# Edits to a minibinder against Vibrio flavodoxin

The target is flavodoxin from Vibrio: MSTPEIARLKNNWLFDHVNVKFPTKESLQGKVLYQARMDTATYEHYLEVGEQPNGFSLDDIYLVDFHRLTVMFALLQGQQWGSEEEKSAILEFFTQIIFSPPCDLFVGFKDGQPFSTAIVTKHHSTALVSDVFCVGKATDKHFVSAVLEKAKVSASDYDEILIEVVE

The starting minibinder is: ELKLSPEQKEDLEFYLKRLKEEVEENGGEMSIDDLFRILFKIWLIYQLVKEAMAPEDREYFFKLVFDILKLIGGAIIKKRKRQ

Backbone model:
């Protein structure tokens, strides 16, 4: 599947926080790293998991705001890169975010620790779950289902729900 | 309660050291707006350290945070004197 319009919208939304008059060098390095990772992304249609037990509690998933959760989101995302320099650049990149539509950021917790992240983007009748990371597992379909429920995204309200997958 | 993993603490430590070096080297050339954006980020990191680290880790990380705050404060004061 080629890159969907909603995925391009989400990527541009992130890049707009860095494409400013006086960006930091490290945020630009983070943008390059993020783009390279997105070049390997694939997209799947979301199918609801059904009635099977979900290992994620909605009470452990939080919408990221101006609290410490912004830094936690960035730290978790940085775990997807190997070197200290790459992690630092990714941390700088994600901490440039100014929260605005159409993207919402989420952090999940397990046993009191920051454990998972996702971005939910809503555009017309399409929704995208992207930037999914869980400690020890890059994409967890049970977490995707829980995040969509937290974000109040259901198949009855959207013509198409996509999942961005990066190996 | 909230607790950062060992990897998350290491990544934050490296980031703070890099940020300190950046402000030490280039703080005088940063705009007032840039300095305030760093100040806000340091405030968020301070909150994270306070709430998500054990007491033994807090002392070390508070020192990193406060070192950066001193550098930012000094740079802002110097710019105000020029105005």
């Amino acid at each position: 599947m080629s890159t969907p319009e909603i995925a391009r919208l989400k990527n541009n939304w992130l890049f707009d926080h860095v494409n400013v008059k006086f960006p930091t060098k490290e945020s630009l390095q983070g943008k390059v790293l993020y783009q390279a990772r997105m070049d390997t992304a694939t997209y799947e249609h979301y199918l609801e998991v059904g009635e099977q037990p979900n290992g994620f509690s909605l009470d452990d998933i939080y919408l990221v705001d101006f609290h410490r959760l912004t830094v936690m989101f960035a730290l978790l995302q940085g775990q997807q890169w190997g070197s200290e320099e790459e992690k630092s650049a990714i941390l700088e990149f994600f901490t440039q975010i100014i929260f605005s539509p159409p993207c919402d950021l989420f952090v999940g917790f397990k046993d009191g620790q920051p454990f998972s992240t996702a971005i939910v983007t809503k555009h017309h009748s399409t929704a995208l779950v992207s930037d999914v990371f869980c400690v020890g597992k890059a994409t967890d379909k049970h977490f995707v289902s829980a995040v969509l429920e937290k974000a109040k995204v259901s198949a009855s309200d959207y013509d198409e729900i996509l999942i961005e997958v990066v190996e | 309660e909230l607790k950062l993993s060992p990897e998350q603490k290491e990544d934050l430590e490296f980031y703070l050291k890099r940020l300190k070096e950046e402000v030490e080297e280039n703080g005088g050339e940063m705009s007032i707006d840039d300095l305030f954006r760093i100040l806000f980020k340091i405030w968020l990191i301070y909150q994270l350290v306070k709430e998500a680290m054990a007491p033994e880790d807090r002392e070390y990380f508070f020192k990193l945070v406060f070192d950066i705050l001193k550098l930012i404060g000094g740079a802002i004061i110097k710019k105000r004197k020029r105005q």

All structures and binding outcomes described here come from computation, and none has been measured.

## Leu2→Ala, Asp11→Asn, Phe14→Met and Leu48→Tyr

The first candidate replaces the binder's Leu2, which rests on the target's Arg68, Met72 and Phe109; Asp11, paired with Lys87; Phe14, against Glu84, Glu85 and Ser88; and Leu48, against Arg68, Val71 and Met72. It is predicted to bind far worse than the starting design, with no reliable placement on the target. Lost charge pairing and altered hydrophobic packing could both contribute.

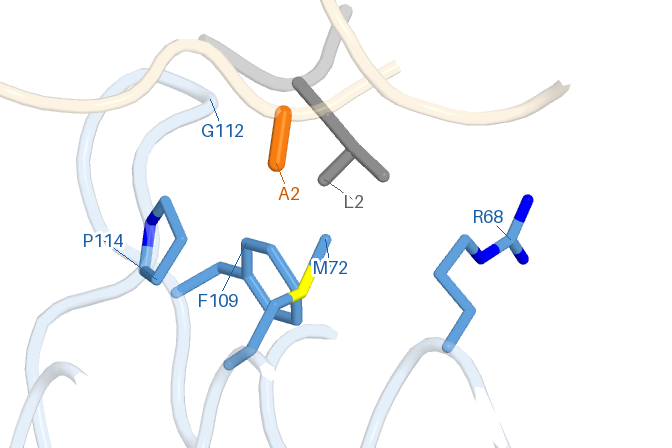
Leu2→Ala near Arg68, Met72 and Phe109, with the old side chain gray, the new one orange and target residues blue. Here and below, any dashes link polar atoms that lie close in one sampled model; the discussion ignores those that don't recur across predictions.

## Leu2→Phe, Leu12→Ala, Arg18→Glu and Leu48→Ile

Alongside Leu2 and Leu48, this candidate changes the binder's Leu12, which grazes the target's Val71 and Leu75, and Arg18, which forms a salt bridge with Glu26. Computed binding falls sharply, and the binding mode is uncertain. Glutamate at position 18 may repel the target's Glu26, although no edit is isolated.

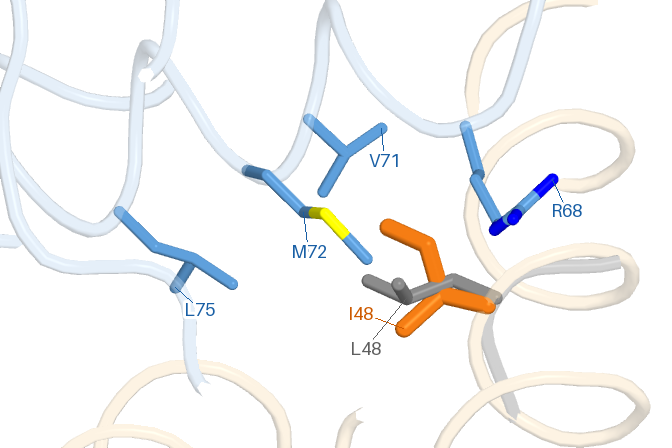
Leu48→Ile, overlaid on the earlier pose, beside target Arg68, Val71, Met72 and Leu75.

## Lys3→Asp, Gln8→Ile, Tyr15→Leu and Arg18→Leu

The binder's Lys3 makes a backbone hydrogen bond with the target's Gly112, Gln8 bonds to Gln79, and Arg18 pairs with Glu26. Tyr15 lies along Ser88, Leu91 and Glu92, hydrogen-bonding to the last. The calculation strongly disfavors replacing all four and finds no dependable complex. Exchanging three polar partners for hydrocarbon side chains is a plausible cause.

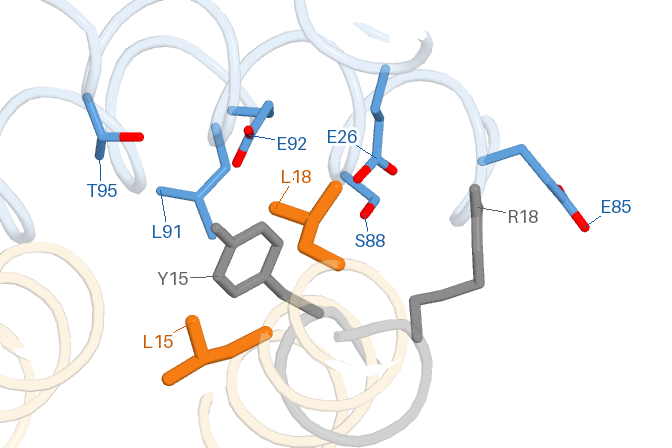
Tyr15→Leu and Arg18→Leu, overlaid on the earlier pose, near target Glu26, Ser88, Leu91 and Glu92.

## Lys3→Arg and Phe14→Asn

These edits affect the binder's backbone link to the target's Gly112 and the ring lying against Glu84, Glu85 and Ser88. The candidate is predicted to bind better and becomes the best design so far, carrying both edits forward. Arg3 keeps the backbone bond, while Asn14 touches and hydrogen-bonds to Glu84. The binder's Gln8 also reaches Pro114, and Arg18 reaches Glu85. A small amide may suit this acidic surface better than a phenyl ring, though Arg3 could share the credit.

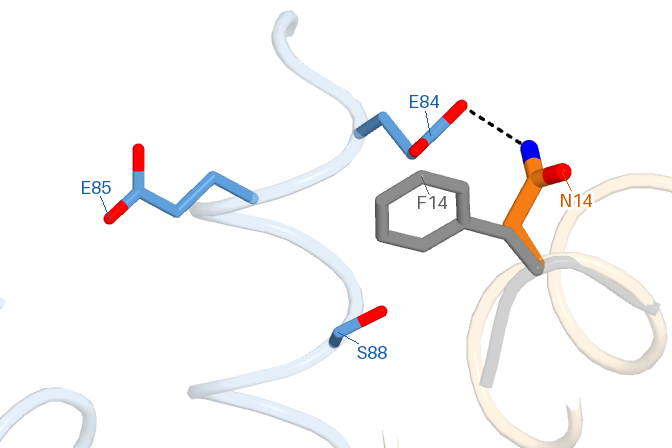
Phe14→Asn beside target Glu84, Glu85 and Ser88.

## Arg18→Tyr and Leu48→Pro

In the best design so far, Arg18 contacts the target's Glu26 and Glu85, and Leu48 sits on Val71 and Met72. The two edits are predicted to weaken binding greatly, leaving no trustworthy pose. Proline probably disturbs the binder's second helix, and tyrosine gives up a salt bridge.

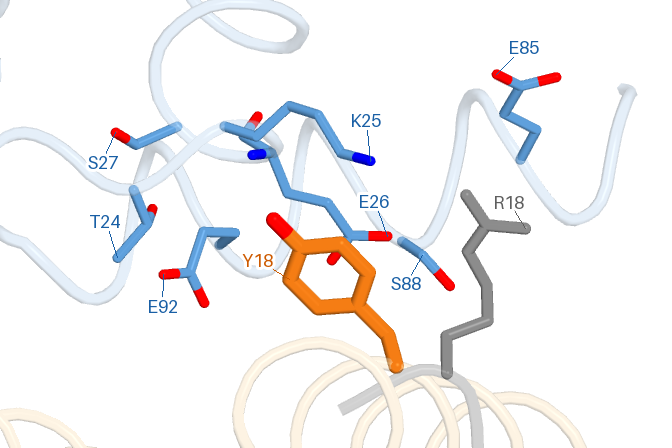
Arg18→Tyr, overlaid on the earlier pose, near target Glu26, Glu85 and Ser88.

## Leu2→Arg, Arg3→Gln, Tyr15→Met and Glu51→Asp

The binder's Leu2 now touches the target's Met72, Phe109 and Pro114. Arg3 holds Gly112, Tyr15 spans Ser88, Leu91 and Glu92, and Glu51 pairs with Arg68. With these four replaced, computed binding goes down. Gln3 and Asp51 preserve the old contacts, and Arg2 reaches Asp60 and Tyr62 but leaves Met72 and Pro114. Met15 retains only Leu91, and the binder's Lys41 loses Thr95. The new polar contacts apparently cannot offset these losses.

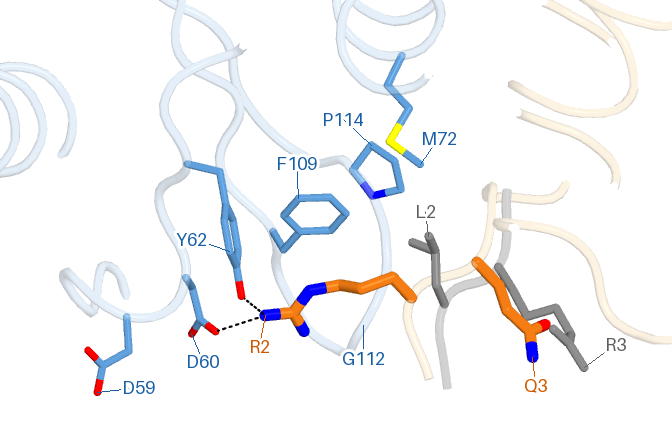
Leu2→Arg and Arg3→Gln near target Asp60, Tyr62, Phe109 and Gly112.

## Gln8→Leu and Arg18→Tyr

The binder's Gln8 lies against the target's Leu75 and Pro114, hydrogen-bonding to Gln79 and the Pro114 backbone, while Arg18 pairs with Glu26. This candidate is predicted to bind much worse. Leu8 nestles among Leu75, Leu76, Gln79 and Pro114 but can make neither hydrogen bond, and the binder's Glu7 loses its polar links to Gln79 and Lys87. Tyr18 bonds to Glu26, yet the binder's Glu22 now approaches that like charge. Added packing seems a poor exchange for the polar network.

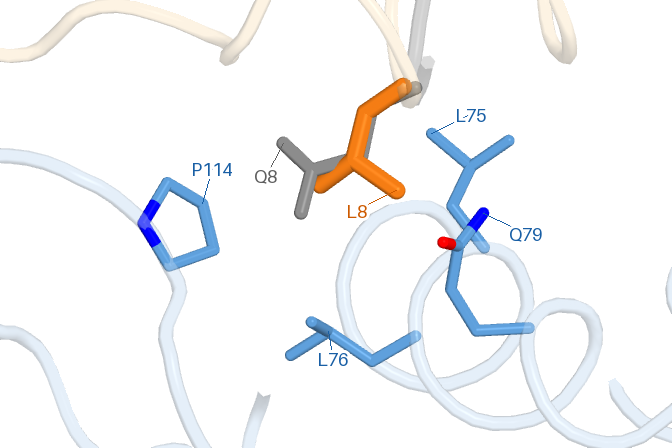
Gln8→Leu among target Leu75, Leu76, Gln79 and Pro114.

## Glu1→Met and Leu48→Val

The binder's Glu1 only brushes the target's Gly112, whereas Leu48 rests on Val71 and Met72. The calculation favors this pair of edits, and both enter the best design so far. Met1 remains peripheral, and Val48 contacts Arg68 and Val71. The shorter side chain may sit more comfortably against the target helix, but its effect cannot be separated from removing the terminal glutamate.

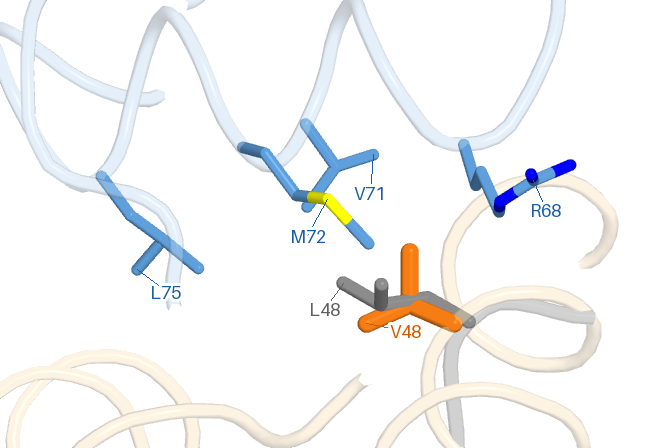
Leu48→Val facing target Arg68, Val71, Met72 and Leu75.

## Asp34→Asn and Ile45→Glu

Asp34 of the binder skims the target's Phe22, and Ile45 lies against Val71. Computed binding drops steeply when both are replaced. Asn34 makes only glancing contacts, Glu45 stays against Val71, and the binder's Lys41 loses Thr95. Pressing a carboxylate onto a hydrophobic side chain is the likelier problem, since the charge must shed water without gaining a partner.

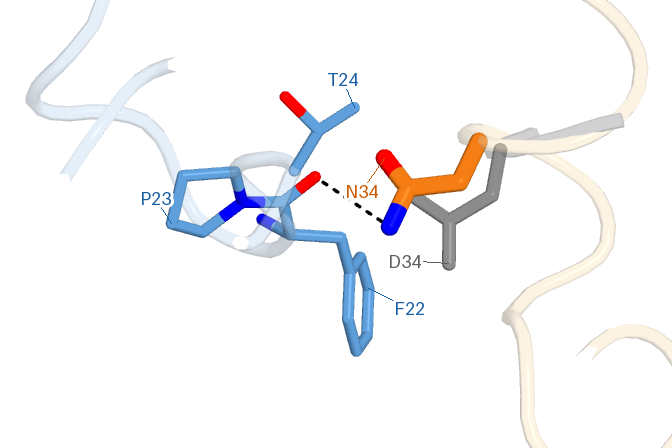
Asp34→Asn near target Phe22, Pro23 and Thr24.

## Arg18→Leu, Glu22→Arg, Leu44→Met and Lys78→Glu

At this stage the binder's Arg18 touches the target's Glu85 and Leu44 touches His67, while Glu22 and Lys78 have no consistent partners. The edits are predicted to strengthen binding, and all four pass into the best design so far.

Arg22 rests on the target's Thr24 and forms salt bridges with Glu26 and Glu92. Leu18 lies against Glu26, Met44 spans His67 and Val71, and Glu78 still has no partner. The binder's Val48 gains Met72, although Ile45 loses Val71. Reversing the charge beside two target glutamates is an attractive explanation, but it is not tested alone.

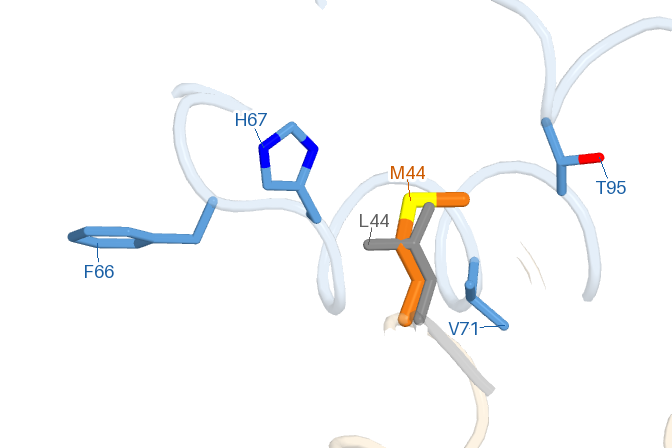
Leu44→Met near target Phe66, His67, Val71 and Thr95.

## Leu2→Val and Asp33→Glu

The binder's Leu2 covers the target's Met72 and Phe109, and Asp33 makes no lasting contact. Computed binding is essentially unchanged, so neither edit is kept. Val2 retains both partners and adds Pro114, Glu33 stays free, and the binder's Val48 loses Met72. Either aliphatic residue appears adequate at position 2.

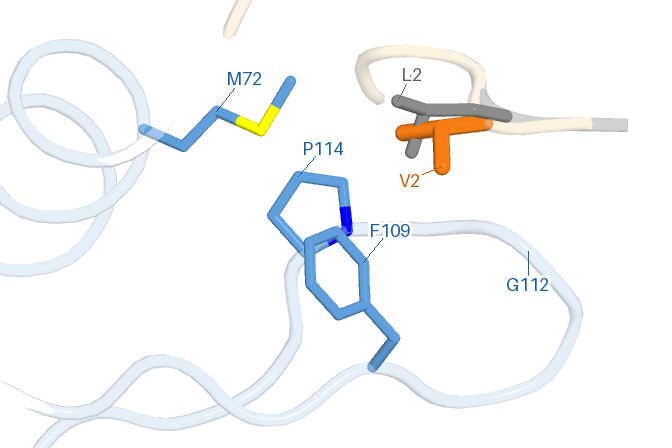
Leu2→Val beside target Met72, Phe109 and Pro114.

## Met1→Gly and Gln47→Glu

Both binder residues are marginal, with Met1 grazing the target's Gly112 and Gln47 grazing Arg68. The candidate is predicted to bind about as well as the best design so far, which stands. The contacts remain faint, and Glu47 forms no salt bridge with Arg68. A nearby opposite charge seems insufficient without suitable geometry.

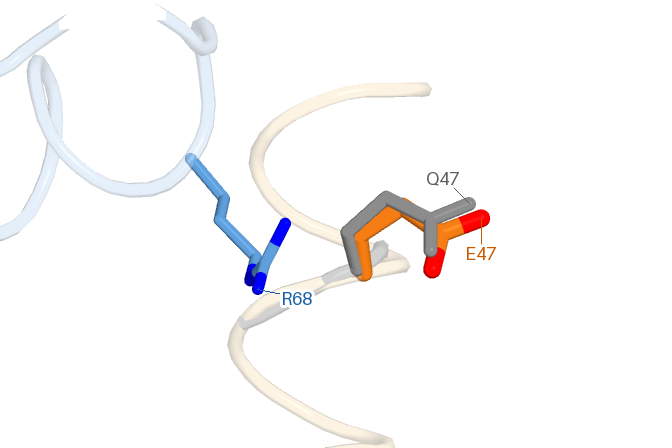
Gln47→Glu near target Arg68.

## Ser31→Ala and Asp33→Glu

Neither Ser31 nor Asp33 of the binder steadily touches the target. The calculation is indifferent to these edits, and they are not retained. The replacements also lack partners, which probably explains the result.

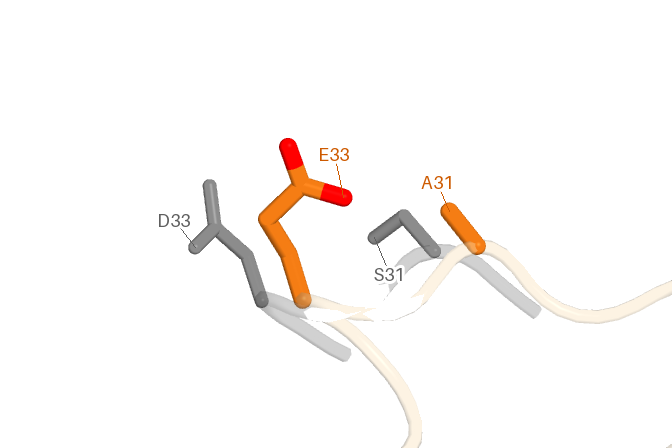
Ser31→Ala and Asp33→Glu, with no target residue close enough to draw.

## Leu2→Tyr, Glu7→Ser, Leu12→Val and Lys41→Arg

The binder's Leu2 sits on the target's Met72 and Phe109, and Leu12 skims Val71 and Leu75. Glu7 engages Gln79 and Lys87, and Lys41 engages Glu92 and Thr95. This combination is predicted to weaken binding. Tyr2 trades Met72 for Tyr62 and Gly112, and Val12 meets Leu75. Arg41 keeps Glu92 but loses Thr95. Ser7 has no steady partner and the binder's Asp11 also releases Lys87, so losing both salt bridges to that lysine may be the main cost.

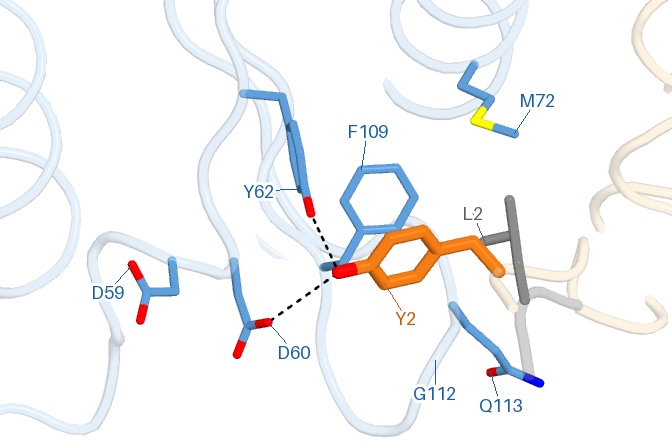
Leu2→Tyr near target Tyr62, Met72, Phe109 and Gly112.

## Leu2→Val and Leu18→Arg

Here the binder's Leu2, on the target's Met72 and Phe109, changes together with Leu18, on Glu26. Computed binding holds roughly level, and the best design so far stays. Val2 keeps both partners, while Arg18 turns toward Glu84 and Glu85, pairing with Glu84. The binder's Arg22 loses Thr24 and Val48 loses Met72, perhaps cancelling any gain. Leucine at position 18 therefore seems dispensable.

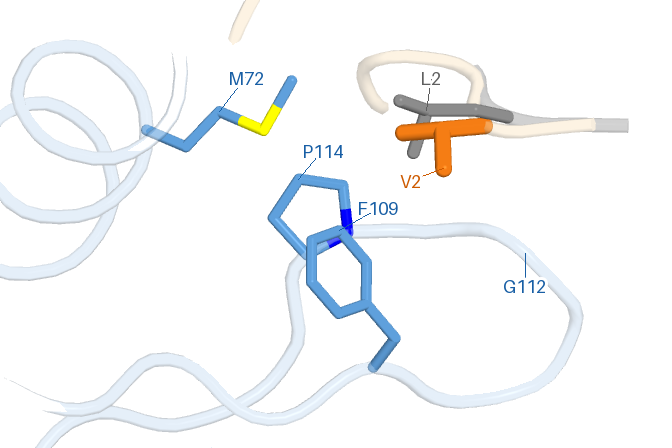
Leu2→Val near target Met72, Phe109, Gly112 and Pro114.

## Leu4→Asn, Asn14→His, Lys41→Asn and Val48→Trp

The binder's Leu4 rests on the target's Leu75 and Pro114, and Asn14 on Glu84. Lys41 links Glu92 and Thr95, and Val48 meets Arg68, Val71 and Met72. The candidate is heavily disfavored by the calculation. His14 bonds to Glu84, but Asn4 merely brushes Gln113, Asn41 keeps only Thr95, and Trp48 exchanges Val71 for Leu75. The binder's Arg3 and Gln8 lose their hydrogen bonds. The missing leucine, the bulky indole or both may dislodge the binder's N-terminal segment.

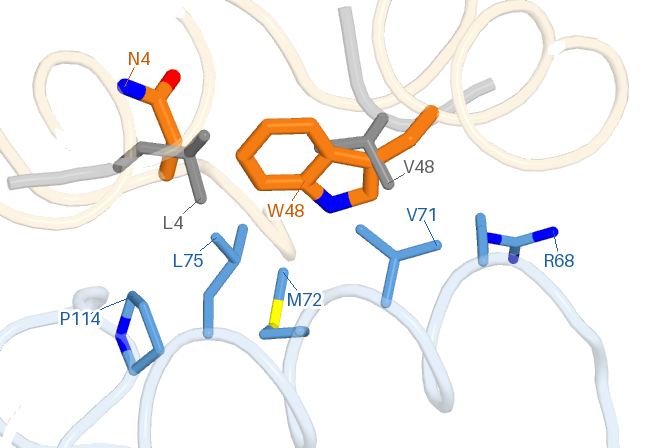
Val48→Trp and Leu4→Asn near target Arg68, Val71, Met72, Leu75 and Pro114.

## Asn14→Val and Tyr15→Trp

Asn14 of the binder touches the target's Glu84, and Tyr15 lies across Ser88, Leu91 and Glu92. Computed binding goes down with these edits. Val14 keeps Glu84, and Trp15 keeps the Glu92 hydrogen bond while reaching Thr95. However, the binder's Lys41 loses its bond to Thr95, and Leu18 leaves Glu26. The larger ring may crowd Lys41, and valine may suit the acidic surface poorly.

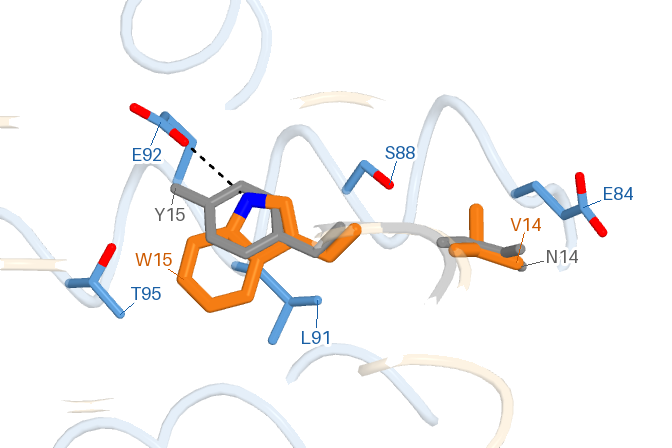
Tyr15→Trp and Asn14→Val near target Glu84, Ser88, Leu91, Glu92 and Thr95.

## The resulting design and the target's preferences

The best design overall carries Glu1→Met, Lys3→Arg, Phe14→Asn, Arg18→Leu, Glu22→Arg, Leu44→Met, Leu48→Val and Lys78→Glu. It is predicted to bind far better than the starting design, with a confidently modelled interface.

Its sequence is: MLRLSPEQKEDLENYLKLLKERVEENGGEMSIDDLFRILFKIWMIYQVVKEAMAPEDREYFFKLVFDILKLIGGAIIEKRKRQ

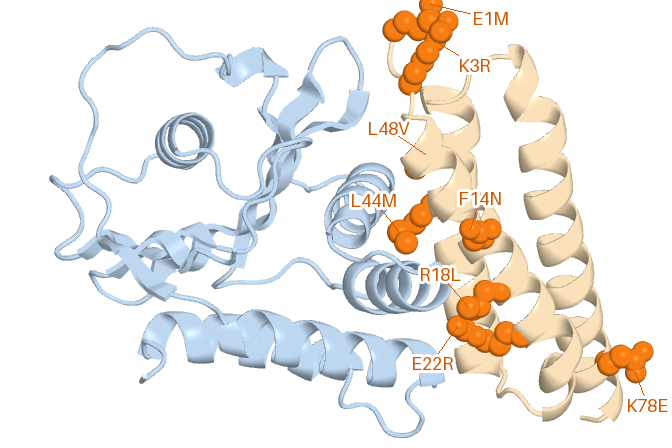
The final complex, with the target pale blue, the binder pale orange and side chains that differ from the start as orange spheres.

Because edits always come in groups, individual preferences remain inferences. The predictions favor modest aliphatic side chains against the target's Val71, Met72, Leu75, Phe109 and Pro114: leucine or valine at binder position 2, Leu4, Met44 and Val48. Position 3 contributes through its backbone bond to Gly112.

Around this patch, they favor matched polar groups. The binder's Glu7 and Asp11 pair with Lys87, Gln8 bonds to Gln79 and the Pro114 backbone, and Glu51 pairs with Arg68. The target's Glu26, Glu84 and Glu92 are met by the binder's Asn14, Tyr15, Arg22 and Lys41, with leucine or arginine acceptable at position 18.

The predictions argue against aromatic residues at binder positions 2 and 48, proline in the second helix, a charge against the target's Val71, and acids near its Glu26. They also discourage trading the polar contacts of binder positions 7, 8, 15 and 41 for extra packing.